# Antibody Fv replacements against tRNA 2-thiouridine synthesizing protein A

The target, tRNA 2-thiouridine synthesizing protein A from Pseudomonadota: MDPDLEVDALGLLCPLPVLRLRKRMQSLPKGARVDLLADDPAAHVDVPHFCAEAGHEFLGVEGHRFALRKG

The starting Fv, numbered sequentially along each chain: VH: EVQLLESGGGLVQPGGSLRLSCAVSGITFSEYDMNWVRQAPGKGLEWIGIIEASGNTHYATWAKGRFTISRDNSKNTVYLQMNSLRAEDTAVYYCARDNGPRIPLLGFGLWGQGTLVTVSS VL: DIQMTQSPSSVSASVGDRVTITCQSSPSDVDVTVSWYQQKPGKAPKLLIYETSNLQSGVPSRFSGSGSGTDFTLTISSLQPEDFATYYCGGTDLDRMITTFGGGTKVEIK

Predicted complex (target, then binder):
Amino acid sequence: MDPDLEVDALGLLCPLPVLRLRKRMQSLPKGARVDLLADDPAAHVDVPHFCAEAGHEFLGVEGHRFALRKG
Amino acid sequence: EVQLLESGGGLVQPGGSLRLSCAVSGITFSEYDMNWVRQAPGKGLEWIGIIEASGNTHYATWAKGRFTISRDNSKNTVYLQMNSLRAEDTAVYYCARDNGPRIPLLGFGLWGQGTLVTVSS
Amino acid sequence: DIQMTQSPSSVSASVGDRVTITCQSSPSDVDVTVSWYQQKPGKAPKLLIYETSNLQSGVPSRFSGSGSGTDFTLTISSLQPEDFATYYCGGTDLDRMITTFGGGTKVEIK
Repeated sequence: MDPDLEVDALGLLCPLPVLRLRKRMQSLPKGARVDLLADDPAAHVDVPHFCAEAGHEFLGVEGHRFALRKG
Repeated sequence: EVQLLESGGGLVQPGGSLRLSCAVSGITFSEYDMNWVRQAPGKGLEWIGIIEASGNTHYATWAKGRFTISRDNSKNTVYLQMNSLRAEDTAVYYCARDNGPRIPLLGFGLWGQGTLVTVSS
Repeated sequence: DIQMTQSPSSVSASVGDRVTITCQSSPSDVDVTVSWYQQKPGKAPKLLIYETSNLQSGVPSRFSGSGSGTDFTLTISSLQPEDFATYYCGGTDLDRMITTFGGGTKVEIK
């Protein structure tokens, strides 16, 4: 499913991918689909943690693409 | 109930060095990013730098080269090493914790009481 | 490092007034998020608003933050006696991981 927003954070290291994600999705309505592209290994920990803390639904990861839904 | 307590301030001569400590209560210290902020008497707030939970550091441009932030997670303590001190470094120095673990610089929700550093001949 | 231009430098207001404080970031091509702080004499700053618009736990709902791009505001909808203080914005450059404070706004009783 195509996302409402795709955030490109390839090449960035912790904590930059999540900081960019938070900023870029801030104006999106509840329910919006967002993909994050990140190749930092820490993103596998950081993205689910961000979703849990911020109340977003983490939908999974495939390769470098982290999928979530704004809560 | 996390508390931050700075210590190590005092009178130092120009050109001198001083190390400040910030003791942090609570068992989750190692997950949080920590900041140093200063305030000269009668002046505004000035951010010095951050040390991430990972140990990575970032500094204001004016602070690079003279100020170094480090942490010791086994002691729940963050440090500010200040070298080549000048009169304009006279300030109250605060440590401050970011609100969320591993999500730095979104807001400093916890602050210490501050420790005064006076640089004077 | 980014600059945060905060205005006004002071405001004289009465209890019940709506007070608006602004910060403008520069340069304009940097992703910036803002936090807002209250400081009373002899005390450490207290966080009011984080990440531009989120109210910090324990802070009264009369405080609100908004903004996008380079322009950010803190609003006190109905000023109370305990709100007389100095307010600071903290602007964060999300790419360089650097925070810069604005120059402050002193809110005084009229």

Every complex described here is a computed model, and every binding outcome is a prediction, not a measurement.

## VH p.Leu106Ala + VL p.Asp31Pro

In the starting parent sequence, VH Leu106 in CDR-H3 lies against target Leu19 and Arg22, while VL Asp31 in CDR-L1 forms a salt bridge with target Arg24. Predicted affinity falls sharply with alanine and proline there, and the variant cannot be placed reliably. Lost hydrophobic bulk, lost charge or a stiffened loop could each be responsible.

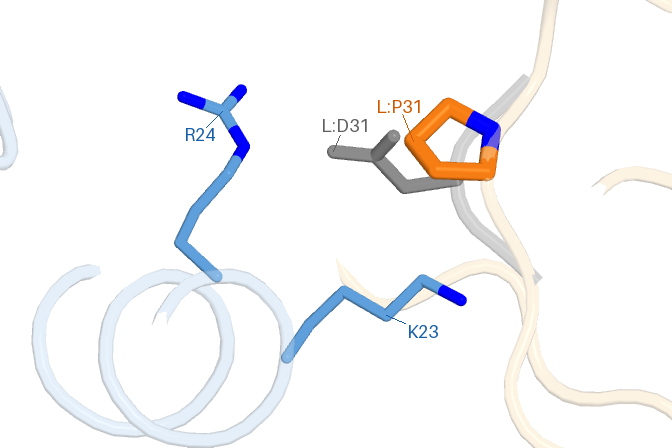
VL p.Asp31Pro near target Lys23 and Arg24, overlaid on the parent pose, with the old side chain gray, the new one orange and target residues blue. In every panel, a dashed line is a polar contact in that particular model; some don't hold up in repeat predictions, and the text doesn't count them.

## VL p.Thr52Met

VL Thr52, in CDR-L2, only grazes target Gln26. Replacing it with methionine is expected to hurt, and the binding mode becomes uncertain. So faint a contact does not explain the loss, though a longer, unbranched side chain might disturb the loop.

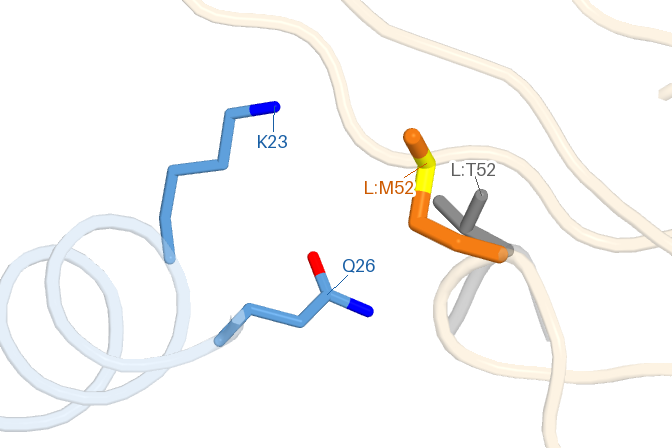
VL p.Thr52Met overlaid on the parent pose, with target Lys23 and Gln26.

## VL p.Glu51Ile

Next door, VL Glu51 makes a salt bridge with target Arg22 and a backbone-mediated hydrogen bond with target Gln26. Isoleucine is expected to hurt badly, and no dependable complex emerges. The likely cost is the carboxylate, since a hydrocarbon offers arginine no countercharge.

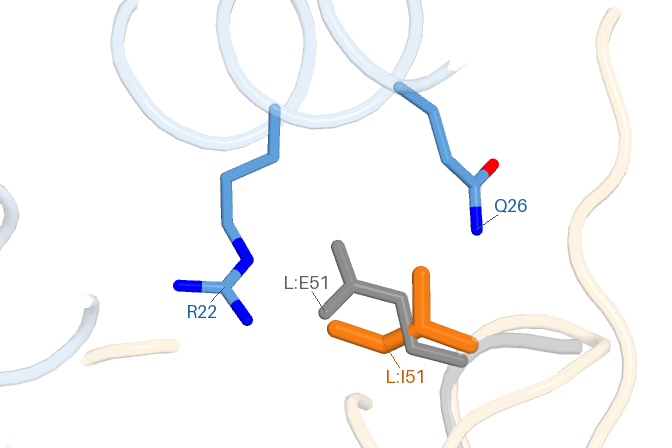
VL p.Glu51Ile overlaid on the parent pose, with target Arg22 and Gln26.

## VH p.Pro104Ala + VL p.Asp95Trp

VH Pro104 rests on target Pro15 and Leu19, and VL Asp95 in CDR-L3 pairs with target Arg20. With both replaced, predicted affinity drops steeply and the Fv has no well-defined position. Alanine gives up ring packing and rigidity, while tryptophan trades a salt bridge for bulk; their effects cannot be separated.

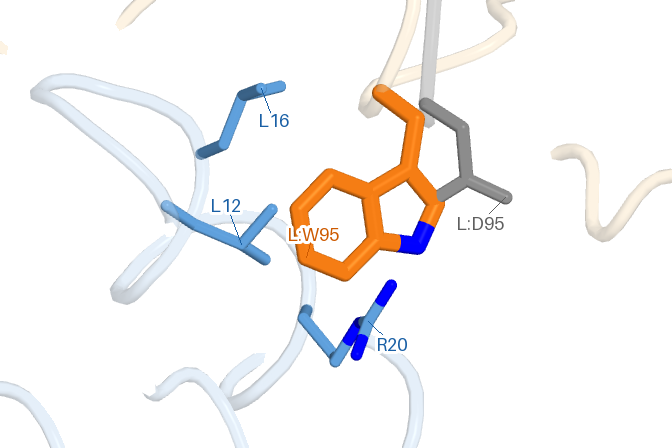
VL p.Asp95Trp overlaid on the parent pose, with target Leu12, Leu16 and Arg20.

## VH p.Pro101Ser + VL p.Leu94Met

VH Pro101 just brushes target His49, whereas VL Leu94 sits against target Leu19 and Lys23. This step brings a large fall in predicted affinity and an unresolved binding mode. Serine may loosen CDR-H3, or flexible methionine may fit less snugly than leucine.

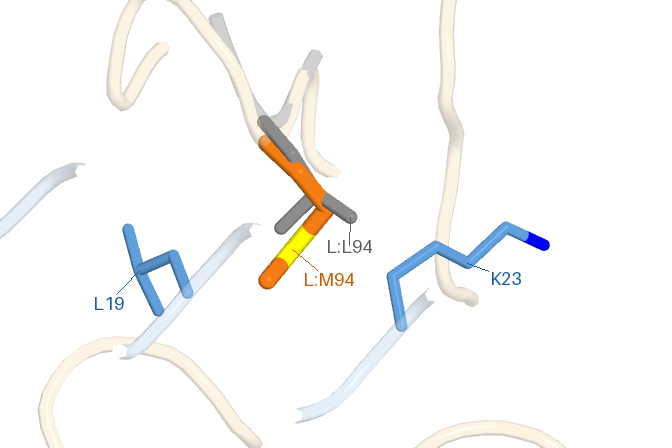
VL p.Leu94Met overlaid on the parent pose, with target Leu19 and Lys23.

## VH p.Pro104Tyr

Here tyrosine replaces the VH proline that covers target Pro15 and Leu19. It is expected to hurt greatly, and the model settles on no trustworthy arrangement. Together with the earlier alanine variant, this suggests that proline's compact ring and constrained backbone suit the site.

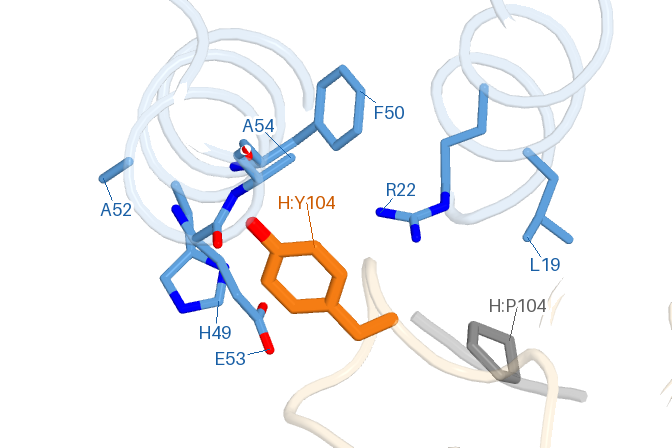
VH p.Pro104Tyr overlaid on the parent pose, with target Leu19, Arg22, His49, Phe50, Ala52, Glu53 and Ala54.

## VH p.Leu105Lys

VH Leu105, in CDR-H3, has no consistent contact with the target. With lysine, predicted affinity rises, and the variant becomes the parent sequence. The new amine forms a salt bridge with target Glu53, and VH Ile103 picks up packing against target Phe50. These gains apparently outweigh the nearby like charge of target Arg22.

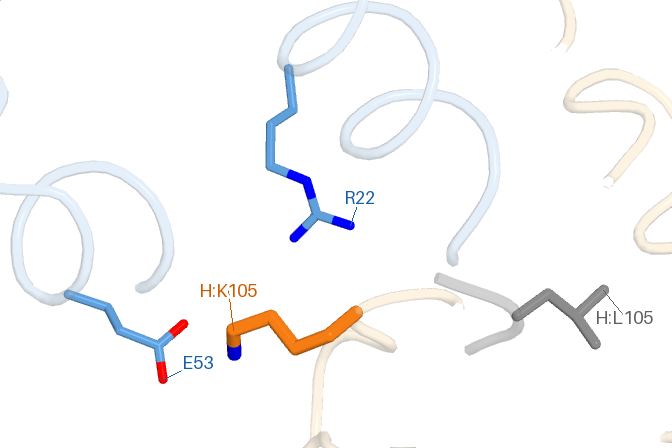
VH p.Leu105Lys with target Arg22 and Glu53, the old binder overlaid on the new pose.

## VL p.Asp95Trp + VL p.Met97Glu

In CDR-L3, VL Asp95 still pairs with target Arg20, and VL Met97 covers target Pro15, Leu16 and Leu19. The two replacements are expected to hurt severely, and the docking becomes unreliable. One removes a salt bridge and the other puts charge on a hydrophobic patch. Tryptophan has now appeared in two unfavorable pairs, but never alone.

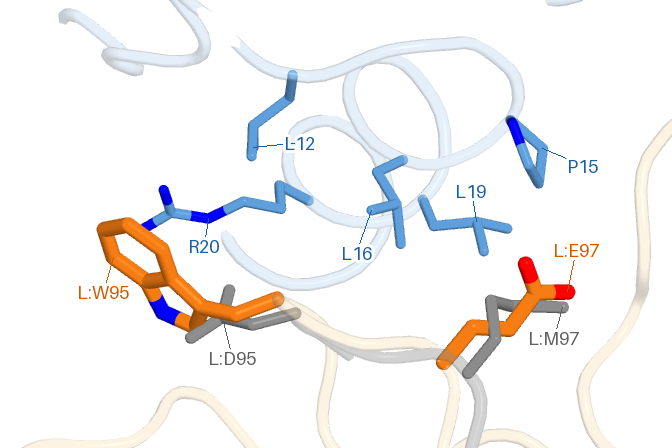
VL p.Asp95Trp + VL p.Met97Glu with target Leu12, Pro15, Leu16, Leu19 and Arg20.

## VH p.Leu106Glu

In the current parent sequence, VH Leu106 leans on target Leu19. Glutamate sends predicted affinity far down. It does form a salt bridge with target Arg22, but the Leu19 contact disappears. Hydrophobic cover seems worth more here than another ion pair, a reading that also fits the earlier alanine variant.

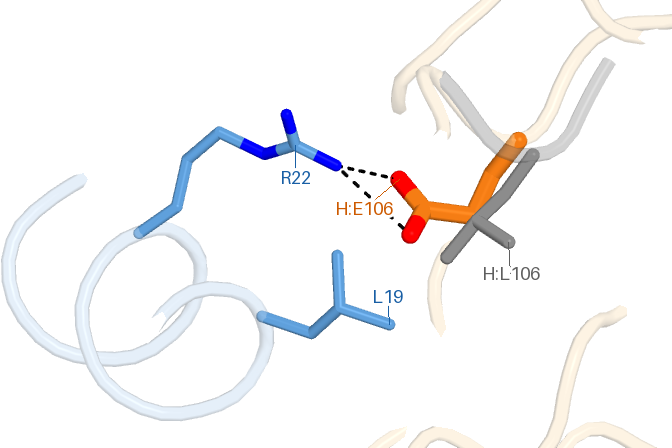
VH p.Leu106Glu with target Leu19 and Arg22.

## VH p.Ile103Met + VL p.Asp31Leu

VH Ile103 contacts target Val18, His49 and Phe50, and VL Asp31 holds its salt bridge to target Arg24. This pair is expected to help and is carried forward. VH Met103 now lies against target Pro15, Val18, Leu19 and Asp46, while VL Leu31 gives up the salt bridge and packs along target Arg20, Lys23 and Arg24, whose long stems offer nonpolar surface. Better packing is a plausible cause, at either site or both.

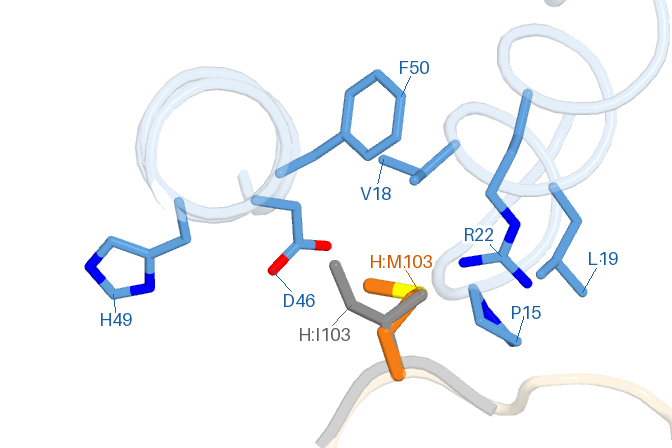
VH p.Ile103Met with target Pro15, Val18, Leu19, Arg22, Asp46, His49 and Phe50.

## VH p.Glu52Gln + VL p.Leu31Glu

VH Glu52, in CDR-H2, skims target Cys14 and Pro15, and VL Leu31 lies along target Arg20, Lys23 and Arg24. Predicted affinity rises, making this the new parent sequence. VL Glu31 both packs against and forms salt bridges with target Lys23 and Arg24. VH Gln52 stays marginal at target Pro15, a residue that VL Met97 no longer touches. Glutamate's combination of reach and charge is an appealing explanation, but neutralizing VH position 52 may also contribute.

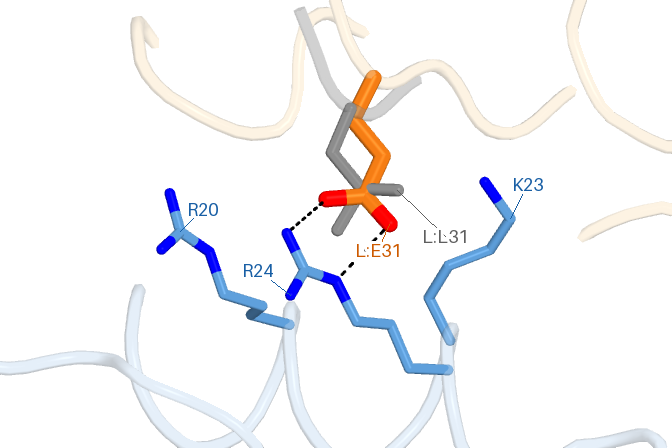
VL p.Leu31Glu with target Arg20, Lys23 and Arg24.

## VH p.Lys105Asn + VL p.Leu94Ala

VH Lys105 pairs with target Glu53, and VL Leu94 rests on target Lys23. Shortening both is expected to hurt considerably, and leaves no convincing model of the complex. Asparagine lacks lysine's charge and length, and alanine offers little packing surface, so either could account for the loss.

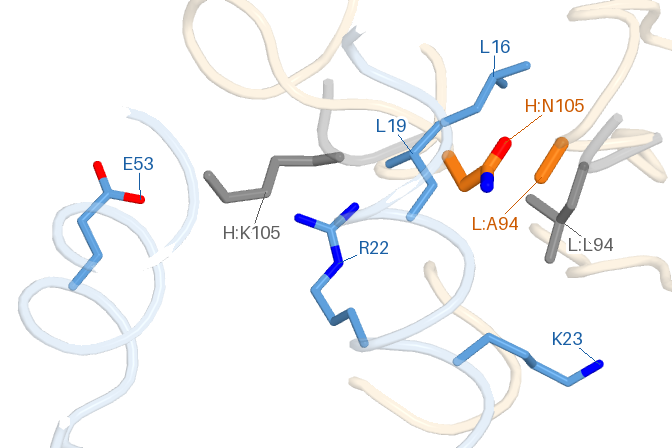
VH p.Lys105Asn + VL p.Leu94Ala overlaid on the parent pose, with target Leu16, Leu19, Arg22, Lys23 and Glu53.

## VH p.Gln52Asn + VL p.Glu31Asp

Each replacement removes one methylene, from VH Gln52 at the edge of target Pro15 and from VL Glu31, which engages target Lys23 and Arg24. The fall in predicted affinity is large. VL Asp31 retains Lys23 packing and the Arg24 salt bridge, but loses the Lys23 salt bridge and Arg24 packing. VH Asn52 and VL Met97 settle against target Pro15, and VH Asn56 gains a hydrogen bond to the target Cys14 backbone.

Meanwhile, VL Glu51 stops packing on target Arg22, and both it and VL Ser53 lose their hydrogen bonds with target Gln26. The Fv may have shifted at the expense of CDR-L2, though which replacement drives this is unclear.

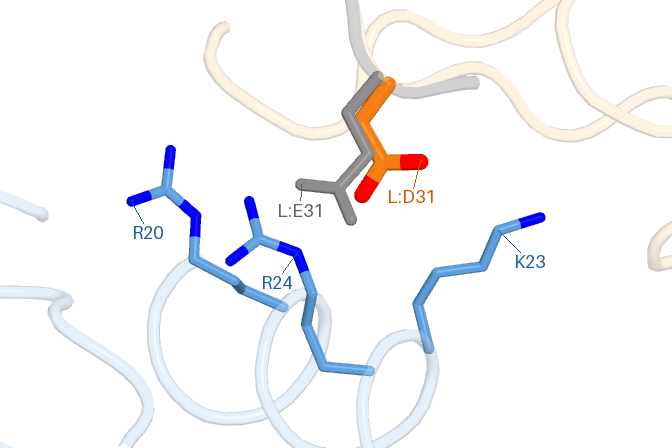
VL p.Glu31Asp with target Arg20, Lys23 and Arg24.

## VH p.Lys105Tyr + VL p.Ser53Asp

VH Lys105 supplies the salt bridge to target Glu53, and VL Ser53 hydrogen-bonds to target Gln26. Tyrosine and aspartate together are expected to hurt substantially. VH Tyr105 lies against target Arg22 without the salt bridge, VL Asp53 keeps the hydrogen bond, and VL Met97 regains target Pro15. Losing lysine's charge would fit the leucine and asparagine variants too, although the added acid cannot be excluded.

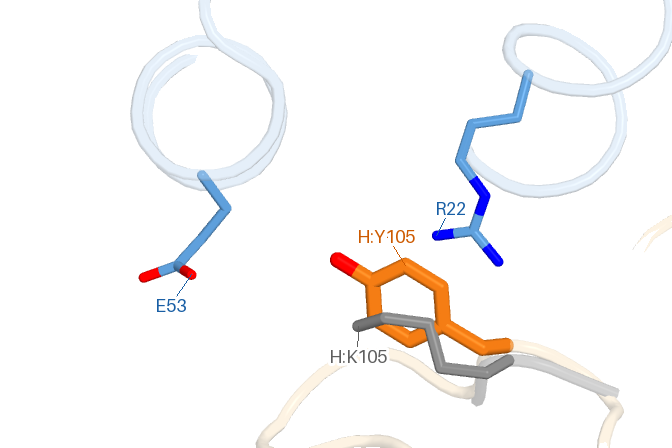
VH p.Lys105Tyr with target Arg22 and Glu53.

## VH p.Met103His

VH Met103 now nestles against target Pro15, Val18 and Asp46. With histidine, predicted affinity plunges. The ring contacts target Asp46, His49 and Phe50 and hydrogen-bonds to the Phe50 backbone, but leaves Pro15 and Val18, although VL Met97 returns to Pro15. Isoleucine and methionine both reach Val18, so this site probably prefers an aliphatic side chain to a polar ring.

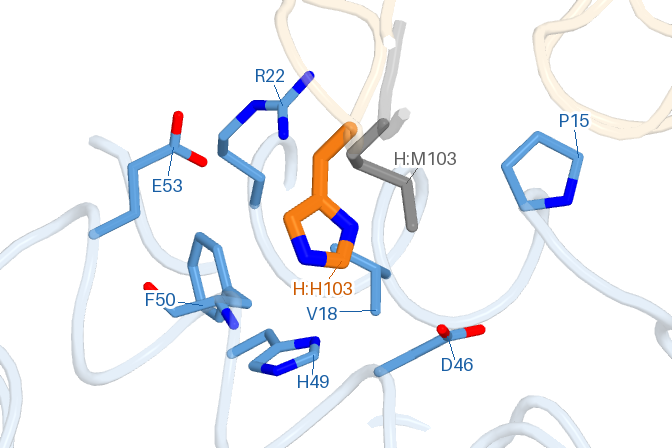
VH p.Met103His with target Pro15, Val18, Arg22, Asp46, His49, Phe50 and Glu53.

## The resulting design

The best design carries VH p.Glu52Gln + VH p.Ile103Met + VH p.Leu105Lys + VL p.Asp31Glu. Its interface is modeled with confidence, and its predicted affinity is far above that of the start.

Its sequence: VH: EVQLLESGGGLVQPGGSLRLSCAVSGITFSEYDMNWVRQAPGKGLEWIGIIQASGNTHYATWAKGRFTISRDNSKNTVYLQMNSLRAEDTAVYYCARDNGPRMPKLGFGLWGQGTLVTVSS VL: DIQMTQSPSSVSASVGDRVTITCQSSPSDVEVTVSWYQQKPGKAPKLLIYETSNLQSGVPSRFSGSGSGTDFTLTISSLQPEDFATYYCGGTDLDRMITTFGGGTKVEIK

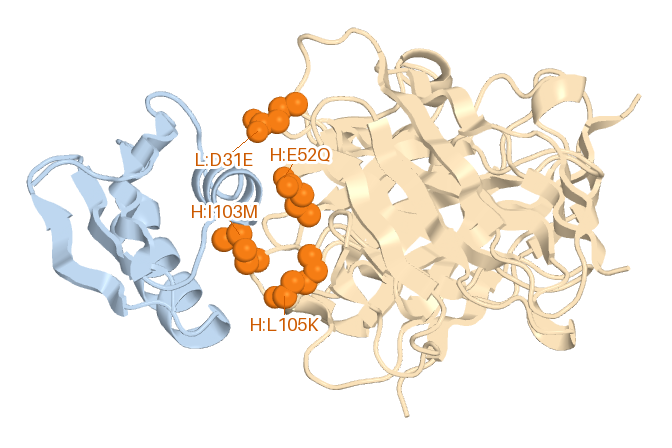
The whole final complex, with the target pale blue, the binder pale orange and side chains that differ from the start as orange spheres.

## What this target wants from a binder

The predictions favor nonpolar cover over target Pro15, Leu16, Val18 and Leu19, supplied by VH Met103, Pro104 and Leu106 and by VL Met97, with VL Leu94 against the stem of target Lys23.

Around that patch, they favor complementary charges with enough reach: VH Lys105 for target Glu53, VL Glu51 for target Arg22, VL Asp95 for target Arg20, and VL Glu31 for target Lys23 and Arg24. VL Glu51 and Ser53 also hydrogen-bond with target Gln26. The evidence is most direct for VH positions 103 to 106 and VL position 51, each of which was changed alone.

The models argue against removing the charge of VL Glu51 or VH Lys105, replacing VH Pro104, or putting methionine at VL position 52. They also discourage trading hydrophobic packing for polar contacts: at VH positions 103 and 106, a new hydrogen bond or salt bridge comes with much weaker predicted binding.